# Reading the interface of a minibinder for a YkgJ family protein

The binder covers a broad surface on its target, a YkgJ family cysteine cluster protein from Paracoccaceae. At one end, strands, loops and a short helix present several basic side chains. At the other, helices offer aromatic and aliphatic groups among polar neighbors.

Target sequence: MAEVEIWDEDLCKACGACCDGSLFVQAKLADGEGILPDMEESFARNQRGFALPCPYFCETCTVYDIRPKICRTFGCELLAAVKDGAVPYTQALQAVGRLRTARAALATHLPDAANSVPTAEQRFAAGYRNYPDLAAFQADNAQTIAAIKEMQDATRPFTHGKNSATTM

Starting binder, 81 residues: DELDRRFERRIRELERRIERAQDRLDRVDDELANFPDDGSPESDRAYFRLQRKANEIQREIFSLFLELFEVVEARRRARAQ

Structure prediction before any mutation:
């Protein structure tokens, strides 16, 4: 049976949720910390970081051994739930797959869905003010709204862990 | 009519809740802008907690927009009767 530390590396290398902009618009940089050559420096939320999606995430992190400090120290709620034994590893993989599918679907409706503040979802939602009424906005944007809702549901395990499927 | 006025009141309430949540997010963004990062693990954990708080508020705002869209659709259907 793999050790928890080994599963940590395997799950997070393949997951990409912290790297692809699904959960965060940028990753923080420590004081004086440099960025890798293809990373884009970012000042979202008035903090120095590098923009997400990370250019080094391609199915896995291709620079795992030299990750910035924040990438080495962060653990999401899904990872915590797997480490606690509250969520089986196979369910964690299903959550990762669902999130990836949801993000891909969202990208077809909201290009540039990550990497800025306000987020693409927030900018989209505020756009209803450009319509004569909300019904017109909804009629034109039904698929986009559905994609955003599914993205929200798919992110819950990463922010709520063991409580994602059932509110206690 | 009275049904339509009920929908309108609900819409205004949702819009006020969205605005208040945006104000809360602005305050968290101010905390992030002034975040005293000293490079320690404790500082990193505090940063992540604050980022998670911002993300939770952003999710709240979007959930309120989804609810608003559903109420608007319900009013549209009621008007079509």
């Amino acid at each position: 049976m793999a050790e928890v530390e080994i599963w940590d590396e395997d799950l997070c290398k393949a997951c990409g949720a912290c790297c692809d902009g699904s959960l965060f618009v940028q990753a923080k940089l420590a004081d004086g910390e440099g960025i890798l050559p293809d990373m884009e420096e970012s000042f979202a939320r008035n903090q120095r970081g590098f923009a997400l999606p990370c250019p080094y995430f391609c199915e896995t992190c291709t620079v795992y051994d030299i990750r910035p400090k924040i990438c080495r120290t962060f653990g999401c709620e899904l990872l915590a739930a797997v480490k606690d034994g509250a969520v089986p590893y196979t369910q964690a993989l299903q959550a990762v797959g669902r999130l990836r599918t949801a993000r891909a679907a969202l990208a077809t409706h909201l290009p540039d869905a990550a990497n800025s503040v306000p987020t693409a979802e927030q900018r989209f939602a505020a756009g209803y003010r450009n319509y004569p009424d909300l019904a017109a906005f909804q009629a034109d944007n039904a698929q986009t709204i559905a994609a955003i809702k599914e993205m929200q549901d798919a992110t819950r395990p990463f922010t709520h862990g063991k409580n994602s499927a059932t509110t206690m | 009519d009275e049904l339509d006025r009920r929908f309108e009141r609900r819409i205004r309430e949702l819009e006020r809740r969205i605005e208040r949540a945006q104000d809360r997010l602005d305050r968290v963004d101010d905390e992030l802008a002034n975040f005293p990062d000293d490079g320690s693990p404790e500082s990193d954990r505090a940063y992540f907690r604050l980022q998670r708080k911002a993300n939770e508020i952003q999710r709240e705002i979007f959930s309120l927009f989804l609810e608003l869209f559903e109420v608007v659709e319900a009013r549209r259907r009621a008007r079509a009767q």

All structures and binding outcomes here are computed, not measured. The binder has two helices joined by a loop, and the second makes most of the contacts. Each variant is built on the best design so far, called the reference, and compared with it.

## D44N/A54K

Would swapping the reference for D44N/A54K improve predicted binding? No, it is a setback. Binder D44, in the second helix, forms salt bridges with target K28 and K69, which neutral asparagine cannot replace. Binder A54 has no steady contact. The variant cannot be placed confidently, so blaming the lost charge is only an inference.

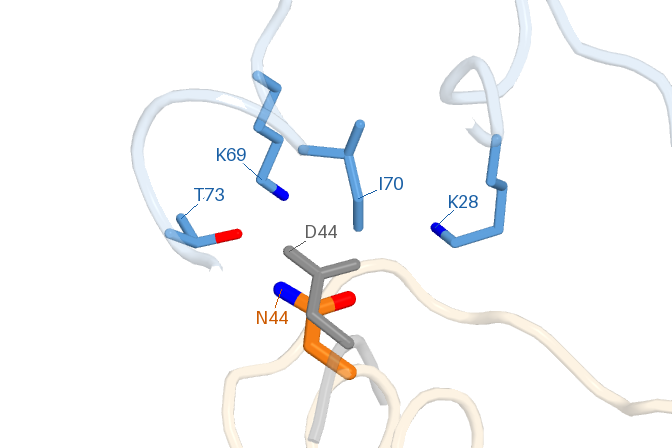
D44N laid onto the earlier pose near target K28, K69, I70 and T73, with the old side chain gray, the new one orange and target residues blue. Throughout, dashed lines are the polar contacts of just the one model drawn; only those that persist from model to model count as bonds in the text.

## Q22E/R76E

Is Q22E/R76E predicted to engage the target more strongly? Yes, more strongly. Binder Q22, in the first helix, has no steady partner, whereas E22 forms a salt bridge with target R129. Binder position 76 rests against target A135 with either charge, while binder E73 loses its packing on target Q138. The new bridge is the likelier cause, though the substitutions come together. This variant becomes the reference.

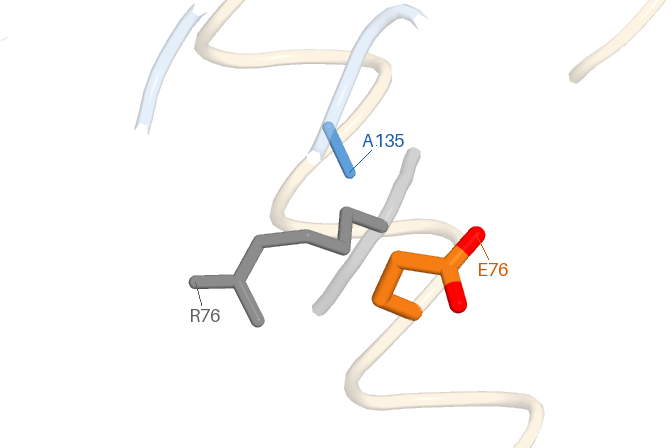
R76E beside target A135.

## A33Y/Q51F/L66N

Does A33Y/Q51F/L66N cost any predicted binding? Yes, binding is lost. Binder A33 sits against target N46; tyrosine instead packs on target R45 and hydrogen-bonds to the N46 backbone. Binder F51 loses the glutamine's contact with target F24, while N66, like the leucine, meets target K149. The binder shifts, and its G39 and D44 release target K69, perhaps to accommodate the added bulk.

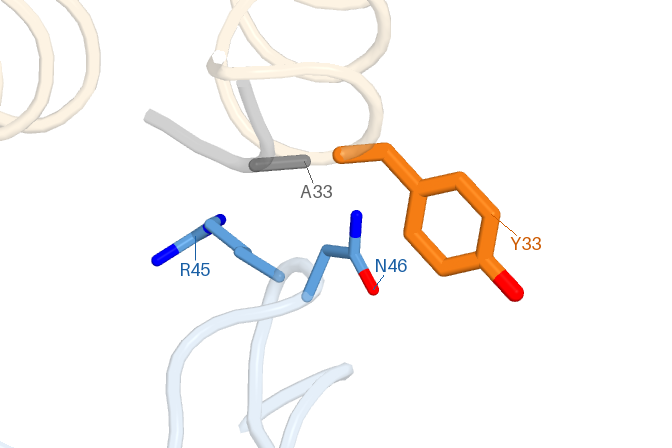
A33Y beside target R45 and N46.

## E22I/D37A

Would E22I/D37A be a step up in modelled binding? No, a step back. Both substitutions remove an acid from a salt bridge: binder E22 pairs with target R129, and D37, in the binder's loop, with target K28. No reliable pose emerges. Nonpolar side chains probably leave these basic groups unsatisfied.

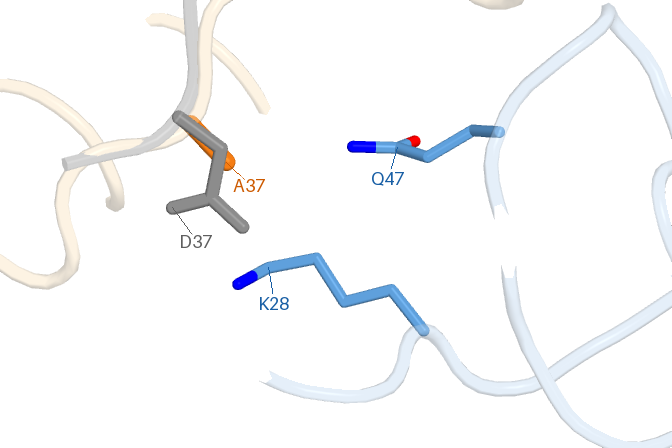
D37A laid onto the earlier pose near target K28 and Q47.

## Q58R/F62L

Will Q58R/F62L tighten the binder's predicted hold? Yes, by a large margin. Binder Q58 only grazes the target, while arginine packs on target Q122. Binder F62 lies against target I145, I148, K149 and Q152; the smaller leucine meets E121 and Q152. Binder F65 now also reaches target F124, F137 and I145, although binder D44 loses target K69. Less bulk at 62 may let the helix settle, but neither substitution is tested alone. Both enter the reference.

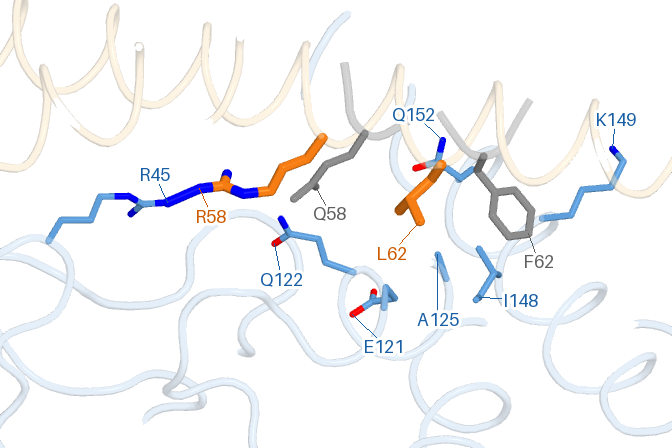
F62L and Q58R among target R45, E121, Q122, A125, I148, K149 and Q152.

## L62S/F65K

Is there a predicted price for L62S/F65K? Yes, a large one, and no dependable pose remains. Binder L62 packs on target E121 and Q152, and binder F65 on target F124, A125, Y128, F137 and I145. Serine offers little nonpolar surface, and lysine brings positive charge toward a mostly hydrophobic patch bordered by target R129. Either could be responsible.

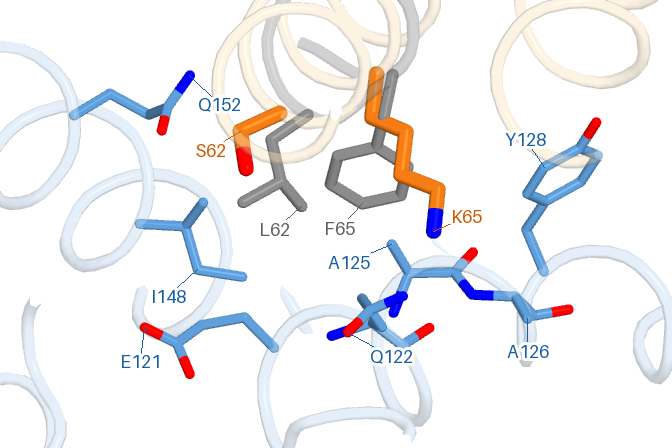
F65K and L62S laid onto the earlier pose near target E121, Q122, A125, A126, Y128, I148 and Q152.

## E15W/L62T/E70D

Would adopting E15W/L62T/E70D improve predicted binding? No, it is a lateral change. Binder W15 packs on target Y128 and R129, where glutamate hardly made contact. Binder T62 keeps target Q152 but loses E121, and the shorter D70 gives up a faint contact with target K149. In the shifted pose, binder D44 regains target K69 while binder F65 leaves target F124 and F137. Gains and losses seem to cancel, and the reference stays.

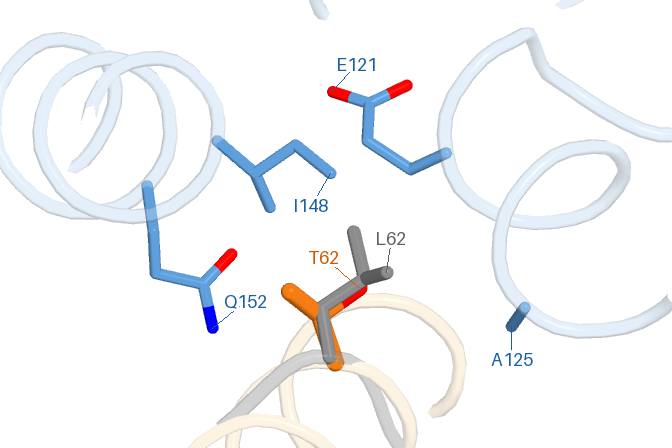
L62T among target E121, A125, I148 and Q152.

## R52L/R58K/F69Q

Is R52L/R58K/F69Q expected to grip the target more strongly? No, far less strongly. Binder L52 finds target F24 and T159, where arginine had no steady partner. Binder K58 hydrogen-bonds to target Q122 but approaches the like charge of target R45. Binder F69 nestles among target Y128, L134, F137, Q138 and I145, whereas glutamine keeps only L134. The pose moves, and binder L62 loses its packing. Removing the ring from that largely hydrophobic site is the leading suspect.

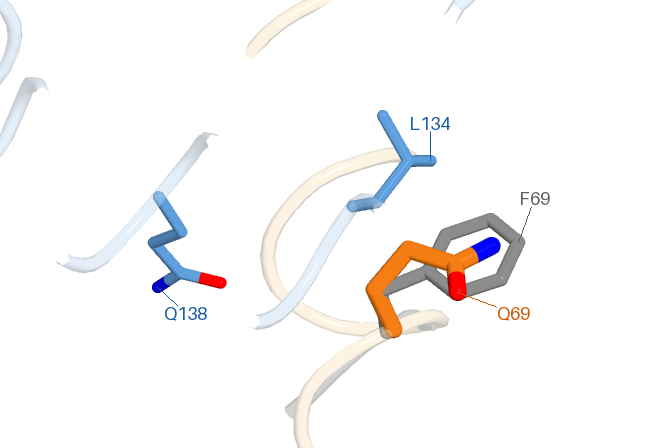
F69Q beside target L134 and Q138, with the old binder laid onto the new pose.

## F65M/V72F

Does F65M/V72F sacrifice predicted binding? Yes, a great deal. Binder M65 touches target A125 and A126, abandoning the aromatic neighbors of F65. Binder V72 packs on target L134 and Q138, but the larger phenylalanine keeps only L134. The binder shifts, and new contacts around target F24, Q26 and Q47 do not compensate. Staying hydrophobic evidently does not guarantee a fit.

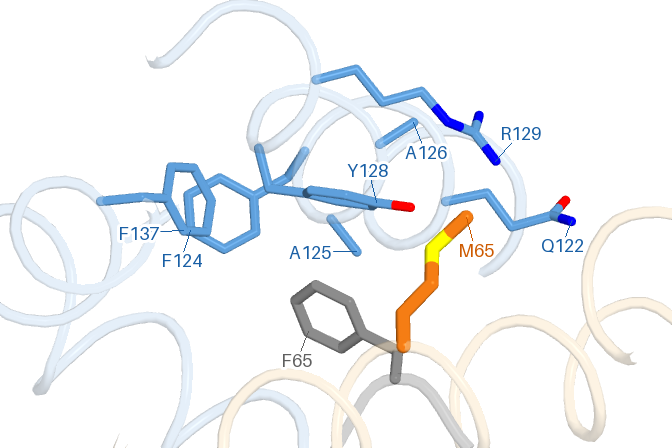
F65M among target Q122, F124, A125, A126, Y128, R129 and F137.

## Q51L/F65E/E76S

Would trading the reference for Q51L/F65E/E76S raise modelled binding? Yes, it is an improvement. Binder L51 packs on target F24, which Q51 no longer steadily reaches. Binder E65 gives up some of the ring's packing but still lies against target F124 and Y128, hydrogen-bonds to Y128 and forms a salt bridge with R129. Binder S76 loosens the contact with target A135.

The pose shifts, and binder Y47 gains target I70 and a hydrogen bond to the K28 backbone. Glutamate plausibly suits position 65 because its stem covers the rings while its tip finds polar partners, though credit cannot be divided. All three substitutions carry forward.

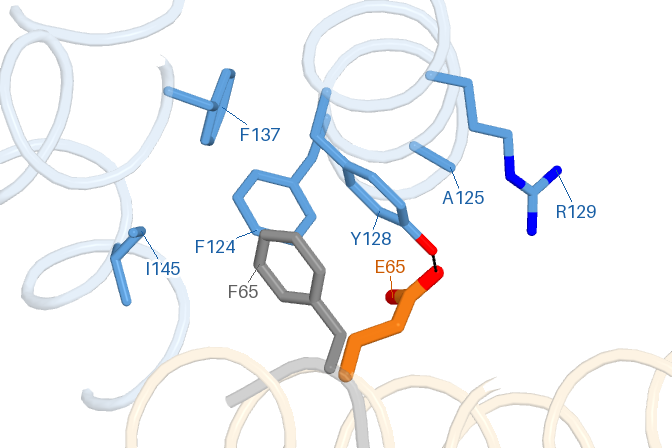
F65E among target F124, A125, Y128, R129, F137 and I145.

## E22Q/N34D/Y47G

Will E22Q/N34D/Y47G strengthen predicted engagement? No, it weakens it. Binder Q22 loses the salt bridge with target R129, and binder D34 loses the hydrogen bond to target N46. Glycine at binder position 47 retains none of the tyrosine's contacts with target K28 and I70. As the pose moves, binder D37 and F48 lose those same partners, suggesting that tyrosine helps organize this end.

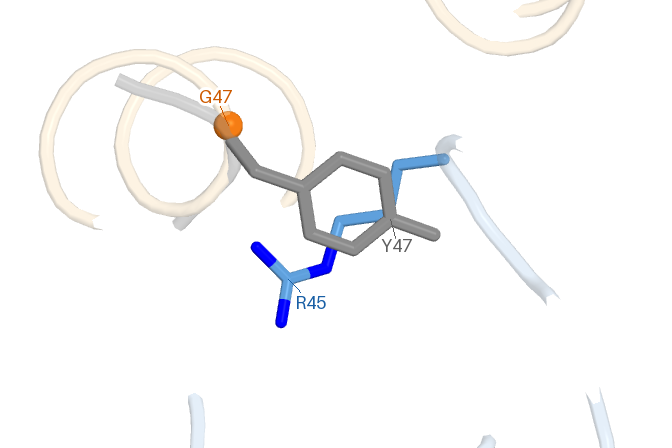
Y47G with target R45, the old binder laid onto the new pose.

## N34S/Y47F/L51Y

Does N34S/Y47F/L51Y give up any modelled binding? Yes, binding falls. Binder S34 no longer reaches target N46. Lacking a hydroxyl, binder F47 packs on target K28 and Q47 without the backbone hydrogen bond. Binder Y51 keeps target F24 and adds T167, but binder N55 and R58 lose contacts with the target's L23 and V25. The added packing apparently cannot repay these losses.

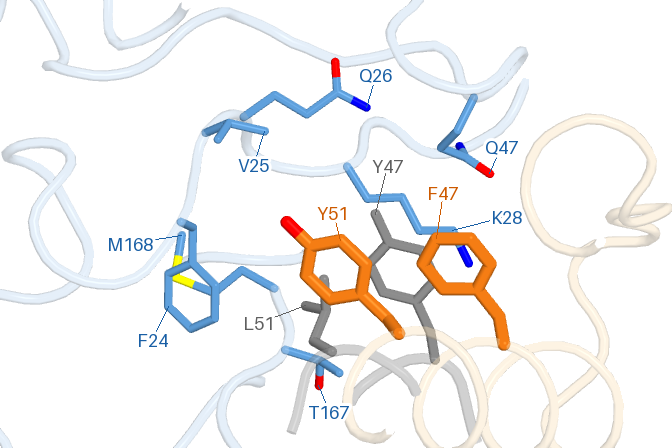
Y47F and L51Y among target F24, V25, Q26, K28, Q47, T167 and M168.

## E15Q/L32V/V72A

Would switching to E15Q/L32V/V72A improve predicted binding? No, it is a setback. Binder positions 15 and 32 only brush the target before and after, and A72 meets target L134 and A135 as valine does. Elsewhere, binder R59 gains hydrogen bonds, while binder Y47, L62 and E65 lose some packing. The contacts offer no clear explanation.

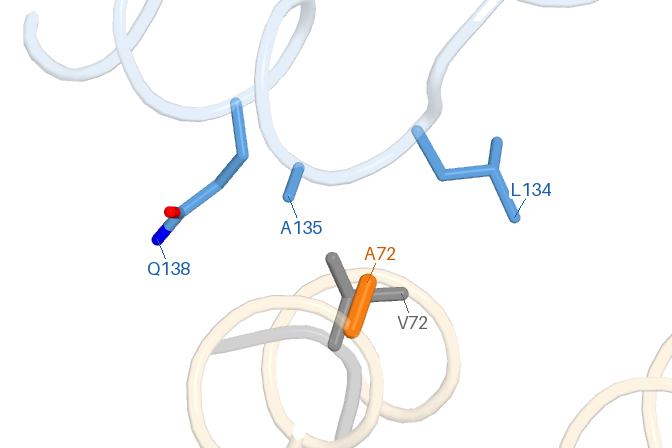
V72A beside target L134, A135 and Q138.

## R58W/V72F

Is R58W/V72F predicted to hold the target more firmly? No, far less firmly, and its placement is uncertain. In the reference, binder R58 hydrogen-bonds to the backbone of target L23 and packs on V25, while binder V72 fits against target L134 and A135. Rigid rings may crowd either site. V72F now appears in two heavy losses, though never alone.

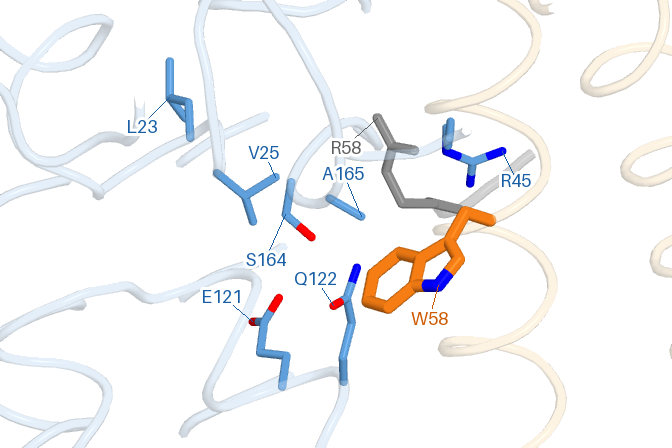
R58W among target L23, V25, R45, E121, Q122, S164 and A165.

## F48V/L62E/E73Q

Does F48V/L62E/E73Q cost predicted binding? Yes, heavily, leaving no trustworthy pose. Binder F48 covers target I70, T73 and F74, a span valine probably cannot fill. Binder L62 packs on target E121, F124, I148 and Q152, so glutamate there could bury a charge beside another acid. E73Q, at the binder's contact with target Q138, looks milder, but is not isolated.

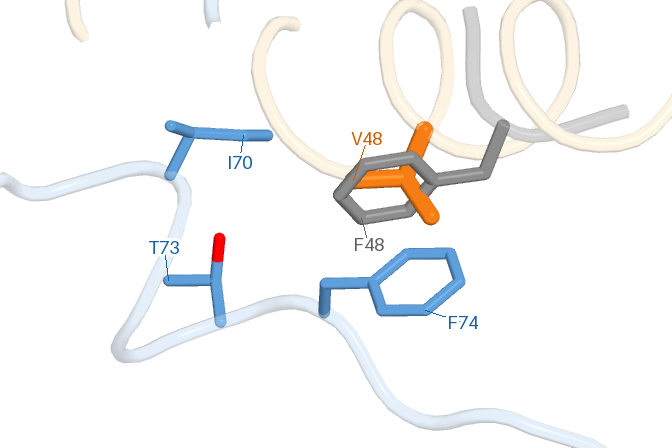
F48V beside target I70, T73 and F74.

## What this target wants from a binder

The best design carries Q22E, Q51L, Q58R, F62L, F65E and R76S relative to the start. Its modelled interface is confident, and its predicted binding is far better.

Its sequence: DELDRRFERRIRELERRIERAEDRLDRVDDELANFPDDGSPESDRAYFRLLRKANEIRREILSLELELFEVVEARSRARAQ

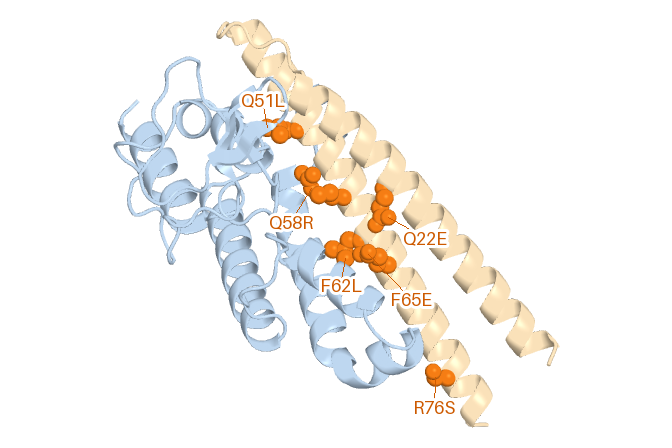
The whole final complex, with the target pale blue, the binder pale orange and side chains that differ from the start as orange spheres.

Because substitutions come in groups, each preference is an inference. The predictions favor acids facing the target's basic residues: binder E22 and E65 toward target R129, and binder D37 and D44 toward target K28. They favor aromatic anchors at binder F48, on target I70 and F74, and binder F69, in the patch around target F124, Y128 and F137.

Medium aliphatic side chains suit binder positions 51, 62 and 72, against target F24, I148 and L134 respectively. Binder Y47 and R58 combine packing with hydrogen bonds to the target's backbone, and binder N34 adds a hydrogen bond to target N46.

The predictions disfavor neutralizing the paired acids or removing the aromatic anchors. They also caution against rings at binder positions 51, 58 and 72, serine or glutamate at 62, and lysine or methionine at 65.